A binder for this site on 5-formyltetrahydrofolate cyclo-ligase from Bacillota faces mixed chemistry: aromatic rings that favor burial lie among charged side chains and loop backbones that need polar partners. The design is an 86-residue minibinder with a long helix 2 against that surface. Every structure and binding outcome here is computed, not measured.

Target: MKTKEEIRKEMLEMRNTITKDYVFTNSKKILEQLLTVEEFVNSNCVSIYLSFGNEVDTFLIVEWLKQNNKRIVVPYTEKNEIKLTPVYVNDMDEDLTESLFGYPEPIIERVKFARLDEIDFVIVPGVAFDDSKSRIGYGKGYYDQYLSRFNPDVRFAGLAYDFQLLDLIPNEQHDIKMDIIISEKRLIR

Starting binder: MRRDRNFSDLSKDEALEFLEEVLDDPPDAFGFVRRLFEMKSYLEDHGYSNAEEFAEAVERFLSSDSDDRDEAIDVIRIAIDVLRSD

Backbone model:
Amino acid sequence: MKTKEEIRKEMLEMRNTITKDYVFTNSKKILEQLLTVEEFVNSNCVSIYLSFGNEVDTFLIVEWLKQNNKRIVVPYTEKNEIKLTPVYVNDMDEDLTESLFGYPEPIIERVKFARLDEIDFVIVPGVAFDDSKSRIGYGKGYYDQYLSRFNPDVRFAGLAYDFQLLDLIPNEQHDIKMDIIISEKRLIR
Amino acid sequence: MRRDRNFSDLSKDEALEFLEEVLDDPPDAFGFVRRLFEMKSYLEDHGYSNAEEFAEAVERFLSSDSDDRDEAIDVIRIAIDVLRSD
């Protein structure tokens, strides 16, 4: 069985080859699939990562959330911590800045911290997922720590391109599984 | 670097300029981790003679239980050294 590190390398190499048209087209299909998920559509407050590079374009989902009057929470990391802290984002132009890596991040002086018990749905990034809803992240365990803090009623949806969905990936007893995995081709519950 | 660019698209001079800017204003670790594999692939694919040293530094950083910004800066400095060694 390939290691997590081997899978990360392979998936990120494949993701580095896709075009901007591929990202846009398939991210739209992923949004269409997500809109069939009642737990998402009926949510009131969604935690969502802000995409960059060739990640699934979550800004399409953010726009839908805004148009449907959903509260939007973005994970934020303070310096020197392995901890994602949820913050409200009300205006994408005023509440966000762009880091040197091109990573959009909250302007902390302008935003308010959210409580975890206010969040009822979490959109989760990943490098690979499998049919048993296991996830491989980027490393350091940011999302595993974050997701472990939510109440059991909160639903976790992993977003991926279909090439990131593997038959079986290594998992450990403490790894947090997704409730739903969504690609442009499949919805795994 | 712009949100829609990949590290793999940079020339050597662009990569050096970018990494030196990062040392002046280091990113949060979550953003850094998400770009780290692009940096590793870039150095390996371009055949820099010391790319293995960077790959080893990346593995140590990702295996660490701490999110020490100084450790991230050290990884970035190694990348710069690799780029300059050719």

All changes are to the binder. Each mutant is built on, and compared with, the parent sequence, the best design so far.

## Mutant 1

Phe37 in helix 2 packs against target Arg8 and Leu12, while Asp45 has no stable partner. What does Phe37Ala + Asp45Lys do?

Result: Computed binding goes up, and this becomes the parent sequence. Ala37 only grazes target Leu12, and Lys45 brushes Thr17. The ring seems dispensable, though neither change can be credited alone.

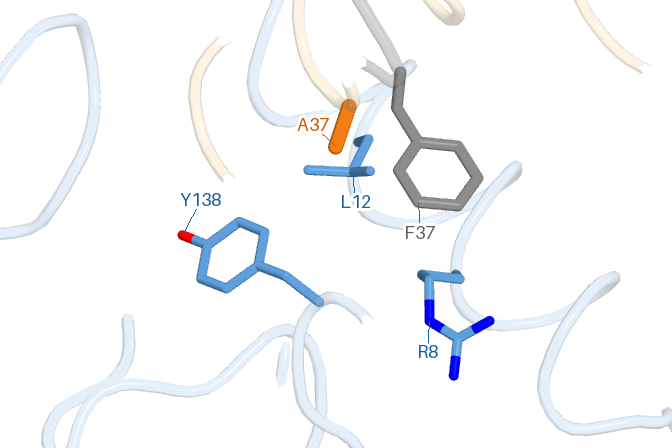
Phe37Ala near target Arg8, Leu12 and Tyr138, with the old side chain gray, the new orange and target residues blue. The close-ups each come from a single predicted structure, whose polar contacts are dashed; the text goes by what most predictions agree on, which may be fewer bonds.

## Mutant 2

In helix 2, Ala29 grazes target Thr77 and Tyr142. Arg34 hydrogen-bonds to the target's Leu50 backbone, lies against Phe52 and Tyr138, and forms a salt bridge with Glu55. How does Ala29Gln + Arg34Lys fare?

Result: The predicted effect is strongly negative, with no reliable placement of the binder. Lysine keeps the charge but lacks arginine's flat, branched hydrogen-bonding group; glutamine may also crowd its neighbors.

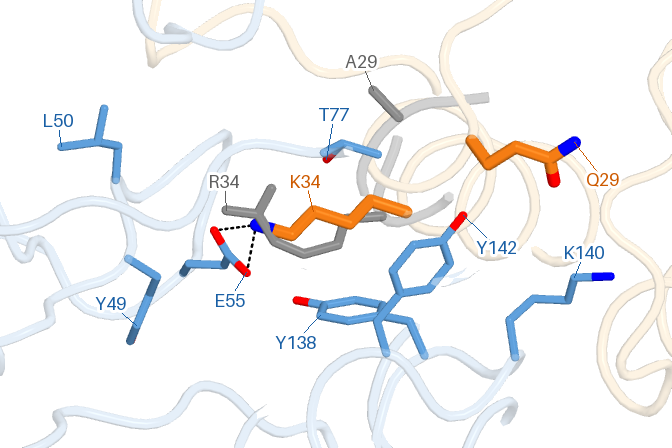
Arg34Lys and Ala29Gln with target Leu50, Glu55, Thr77 and Tyr142.

## Mutant 3

Arg35 rests on target Phe52 and hydrogen-bonds to the backbone of Phe101 and Gly102. Glu44, further along helix 2, sits near like-charged target Glu13. What follows from Arg35Phe + Glu44Trp?

Result: It comes out behind in the prediction, and its position is uncertain. Phenylalanine cannot supply those hydrogen bonds, a plausible cost.

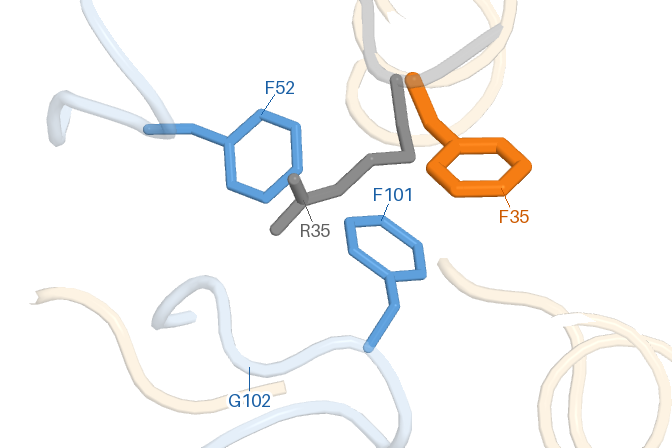
Arg35Phe beside target Phe52, Phe101 and Gly102.

## Mutant 4

Arg5, in the opening loop, just reaches target Gly53, and Arg35 bonds to the target's Phe101 loop. What about Arg5Asn + Arg35Asp?

Result: Computed binding drops sharply, leaving no dependable model of the complex. Aspartate is probably too short and cannot donate hydrogen bonds to backbone carbonyls.

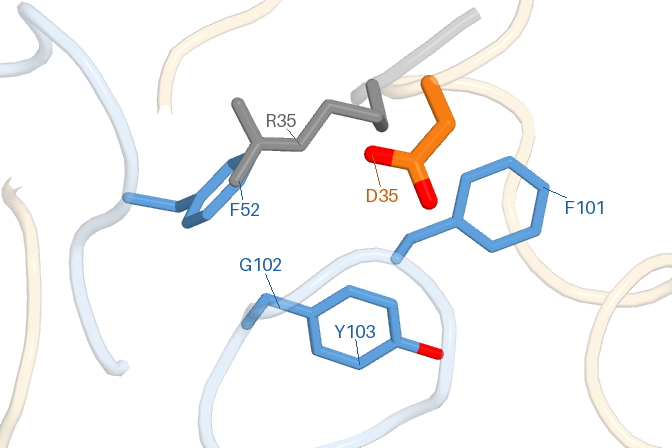
Arg35Asp with target Phe52, Phe101, Gly102 and Tyr103.

## Mutant 5

Phe30 in helix 2 nestles among target Leu84, Tyr142 and Tyr143, its backbone bonded to Thr77. Loop residue Ser66 bonds through its backbone to target Lys140. How does Phe30Val + Ser66Asp compare?

Result: It is far inferior by the score, with no trustworthy docking. Valine likely underfills the aromatic pocket, though Asp66 may contribute.

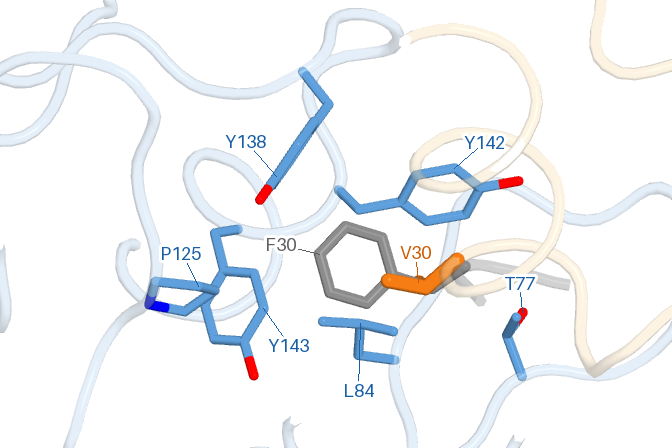
Phe30Val among target Leu84, Tyr142 and Tyr143.

## Mutant 6

Ala29 lightly touches target Thr77 and Tyr142, while Arg34 engages Leu50, Phe52, Glu55 and Tyr138. What happens with Ala29Gly + Arg34Pro?

Result: The mutant falls far behind in the prediction and finds no convincing position. Proline removes arginine's polar bonds, and both new residues tend to destabilize helices.

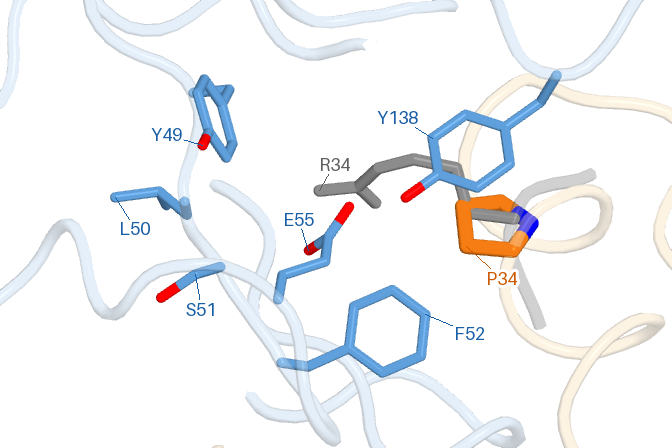
Arg34Pro facing target Leu50, Phe52, Glu55 and Tyr138.

## Mutant 7

Phe61 in helix 3 meets target Lys140 through packing and a backbone hydrogen bond. Loop residue Asp67 skims target Asn80, Glu81, Ile82 and Tyr142. What is the effect of Phe61Tyr + Asp67Ala?

Result: The predicted effect is positive, and both changes are kept. Tyr61 holds the same contacts, and Ala67 has no steady partner. Binder Leu19 and Val22 gain packing on target Phe101 and Leu100, respectively. Removing an acid near target Glu81 may help.

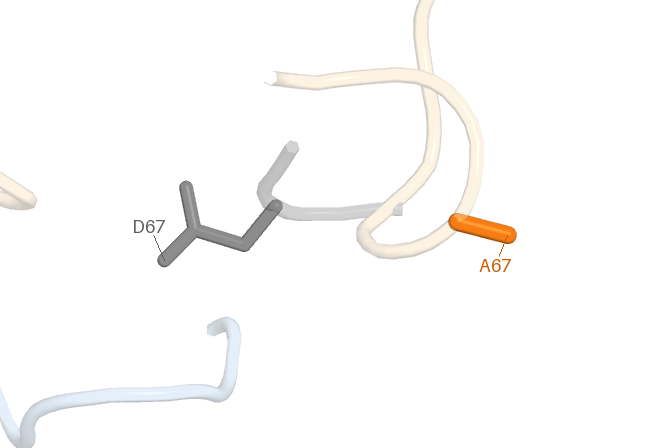
Asp67Ala, with the old binder overlaid on the new pose and no target residue near enough to draw.

## Mutant 8

Ala29 now lies against target Tyr103, and Tyr61 against Lys140. Where does Ala29Val + Tyr61Phe land?

Result: Computed binding goes down. Val29 packs on target Tyr142 instead, Phe61 keeps its contacts, and binder Leu19 leaves target Phe101. A branched residue at 29 may shift the binder, but the lost hydroxyl could also matter.

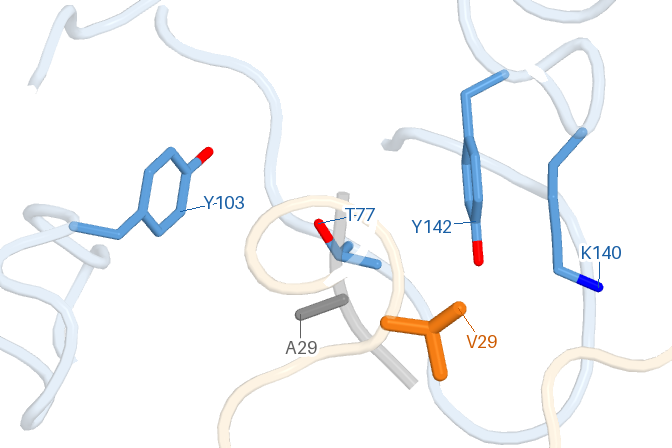
Ala29Val with target Thr77, Tyr103 and Tyr142.

## Mutant 9

Phe32 in helix 2 contacts target Phe101 and Tyr103; Leu62 in helix 3 skims target Tyr138, Gly139 and Lys140. How does Phe32Val + Leu62Tyr perform?

Result: The predicted effect is heavily negative. Val32 retains only target Phe101, Tyr62 presses on Gly139, and binder Leu19 loses its Phe101 contact. Valine may be too small, or tyrosine too bulky.

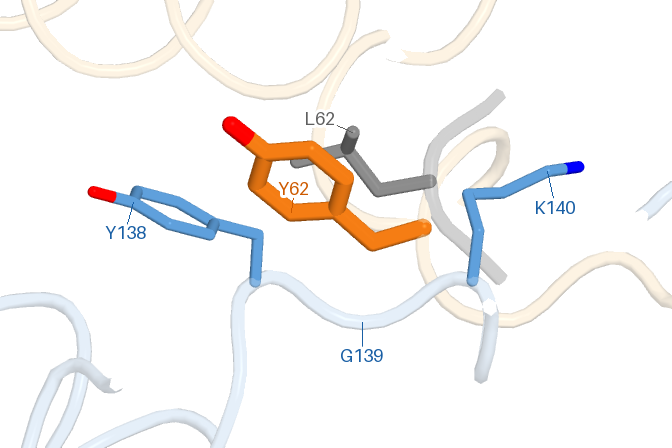
Leu62Tyr beside target Tyr138, Gly139 and Lys140.

## Mutant 10

Phe18 in helix 1 leans on target Phe101, and Arg69 in helix 4 has no lasting contact. What does Phe18Ile + Arg69Glu bring?

Result: It comes out ahead in the prediction and becomes the parent sequence. Ile18 still meets target Phe101 and Glu69 remains unpartnered, so the contacts do not explain the gain.

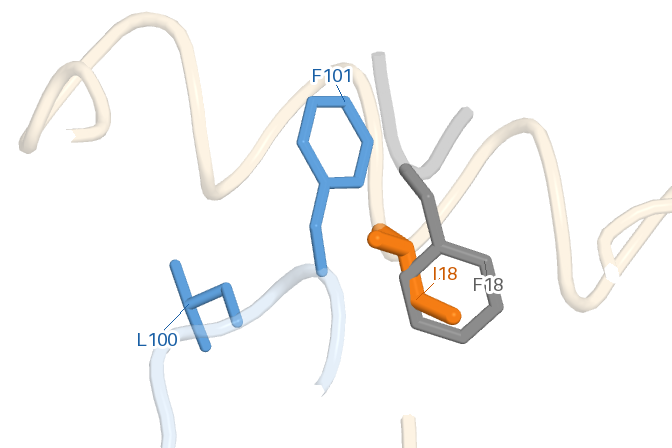
Phe18Ile next to target Leu100 and Phe101.

## Mutant 11

Arg35 packs against target Phe52 and Phe101, bonding to the latter's backbone. Glu71 in helix 4 grazes target Lys140. What comes of Arg35Ala + Glu71Asp?

Result: Computed binding falls steeply. Ala35 touches target Phe52, Phe101 and Tyr103 without the hydrogen bond, and Asp71 has no steady partner. Binder Met1 also loses its hold on target Leu100 through Gly102. Packing alone seems insufficient at 35.

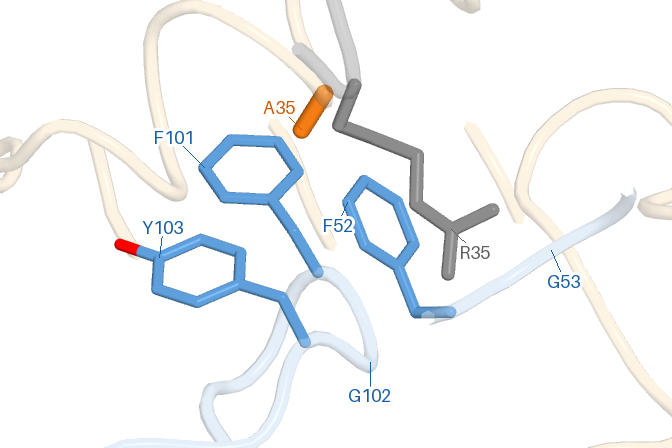
Arg35Ala with target Phe52, Phe101 and Tyr103.

## Mutant 12

Val33 in helix 2 sits against target Tyr138 and Lys140, beside Arg34 and its bonds to target Leu50 and Glu55. How does Val33Leu + Arg34Pro rank?

Result: This mutant is inferior by the score. Leu33 adds target Tyr142. Pro34 still meets Phe52 and Tyr138 but forfeits the hydrogen bond and salt bridge, which new binder contacts with target Lys79 apparently cannot replace.

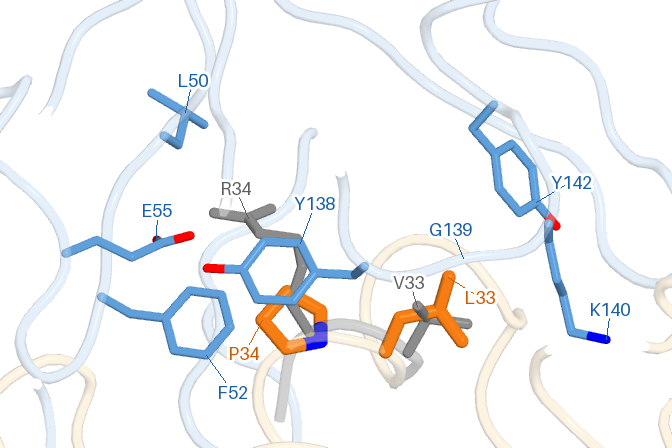
Arg34Pro and Val33Leu with target Phe52, Glu55, Tyr138 and Tyr142.

## Mutant 13

Met1 pairs its backbone with target Leu100 and Gly102 and packs on Phe101. Ala37 brushes target Leu12 and Tyr138. What does Met1Val + Ala37Asp do?

Result: The predicted effect is negative. Asp37 contacts target Leu12 and hydrogen-bonds to Asn16, but Val1 detaches, and binder Arg3 loses target Gly53, Phe59 and Pro104. A loosened opening loop is a likely cause.

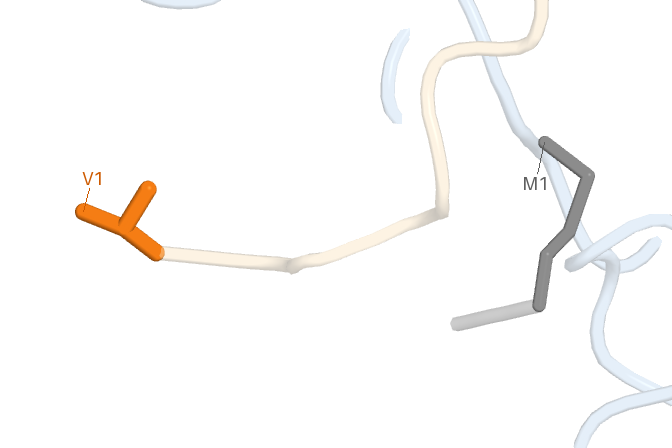
Met1Val, with the old binder superimposed on the new pose and no target residue within drawing range.

## Mutant 14

Val33 contacts target Tyr138 and Lys140, and Ala37 only skims Leu12 and Tyr138. What about Val33Leu + Ala37Phe?

Result: Computed binding is essentially unchanged, and the parent sequence stays. Leu33 trades target Tyr138 for Tyr142, and Phe37 covers Lys9, Leu12 and Glu13. Lost hydrogen bonds from binder Ser41 to target Asn16 and binder Leu62 to target Lys140 may offset that packing.

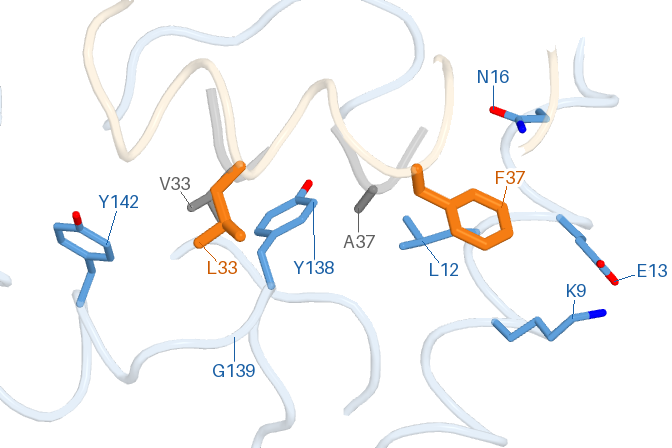
Val33Leu and Ala37Phe with target Lys9, Leu12, Glu13 and Tyr142.

## Mutant 15

Phe30 sits among target Thr77, Leu84, Tyr142 and Tyr143, while Glu38 in helix 2 just reaches target Asn16. How does Phe30Gln + Glu38Lys fare?

Result: It lands far behind in the prediction, with no credible docking. As with valine, losing the ring probably leaves the pocket poorly filled, although the charge reversal at 38 may share the blame.

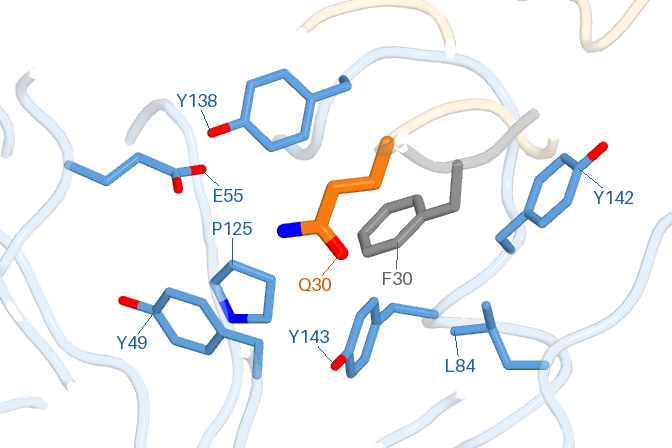
Phe30Gln amid target Leu84, Tyr142 and Tyr143.

## Mutant 16

Phe32 rests on target Phe101, and Leu62 pairs its backbone with that of target Lys140. What follows from Phe32Met + Leu62Ala?

Result: The predicted effect is about neutral, so neither change is kept. Both contacts survive, and binder Ala29 gains packing on target Lys140 and Tyr142. Methionine seems an adequate stand-in for the ring, and the backbone bond needs no large side chain.

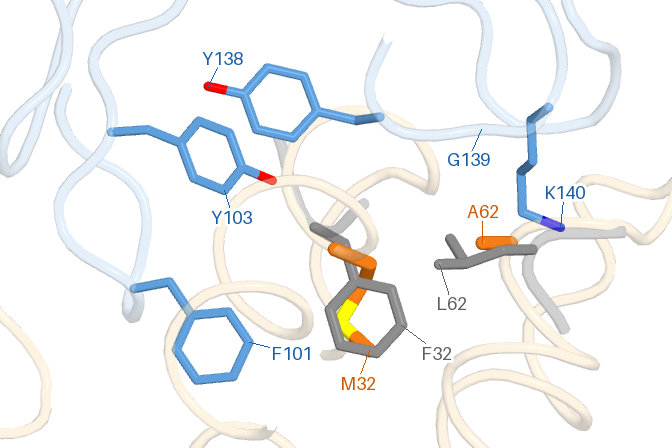
Leu62Ala and Phe32Met with target Phe101, Tyr103, Gly139 and Lys140.

## What this target wants

The best design is mutant 10, carrying Phe18Ile + Phe37Ala + Asp45Lys + Phe61Tyr + Asp67Ala + Arg69Glu. It is predicted to bind far better than the start, with a confidently modelled interface.

Final binder: MRRDRNFSDLSKDEALEILEEVLDDPPDAFGFVRRLAEMKSYLEKHGYSNAEEFAEAVERYLSSDSADEDEAIDVIRIAIDVLRSD

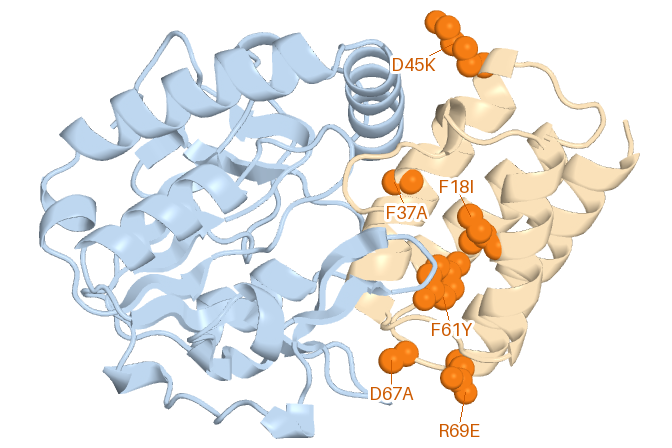
The final complex, target pale blue and binder pale orange, with side chains that differ from the start as orange spheres.

Changes came in pairs, so single-position lessons are inferences. The predictions favor three anchors in binder helix 2: an aromatic ring at 30 for the target's Leu84, Tyr142 and Tyr143 pocket, arginine at 34 for its Leu50 backbone and Glu55, and arginine at 35 for its Phe101 backbone. Every mutant replacing one of these fell behind.

Around them, the predictions favor Met1 against the target's Leu100 to Gly102 stretch, hydrophobic side chains at 18, 19, 22 and 32 around target Phe101, and backbone bonds from 61, 62, 64 and 66 to target Lys140. Alanine suffices at 37 and 67. Best avoided are replacing alanine at 29, pairing a small residue at 32 with a bulky one at 62, and trading either arginine's polar bonds for packing alone.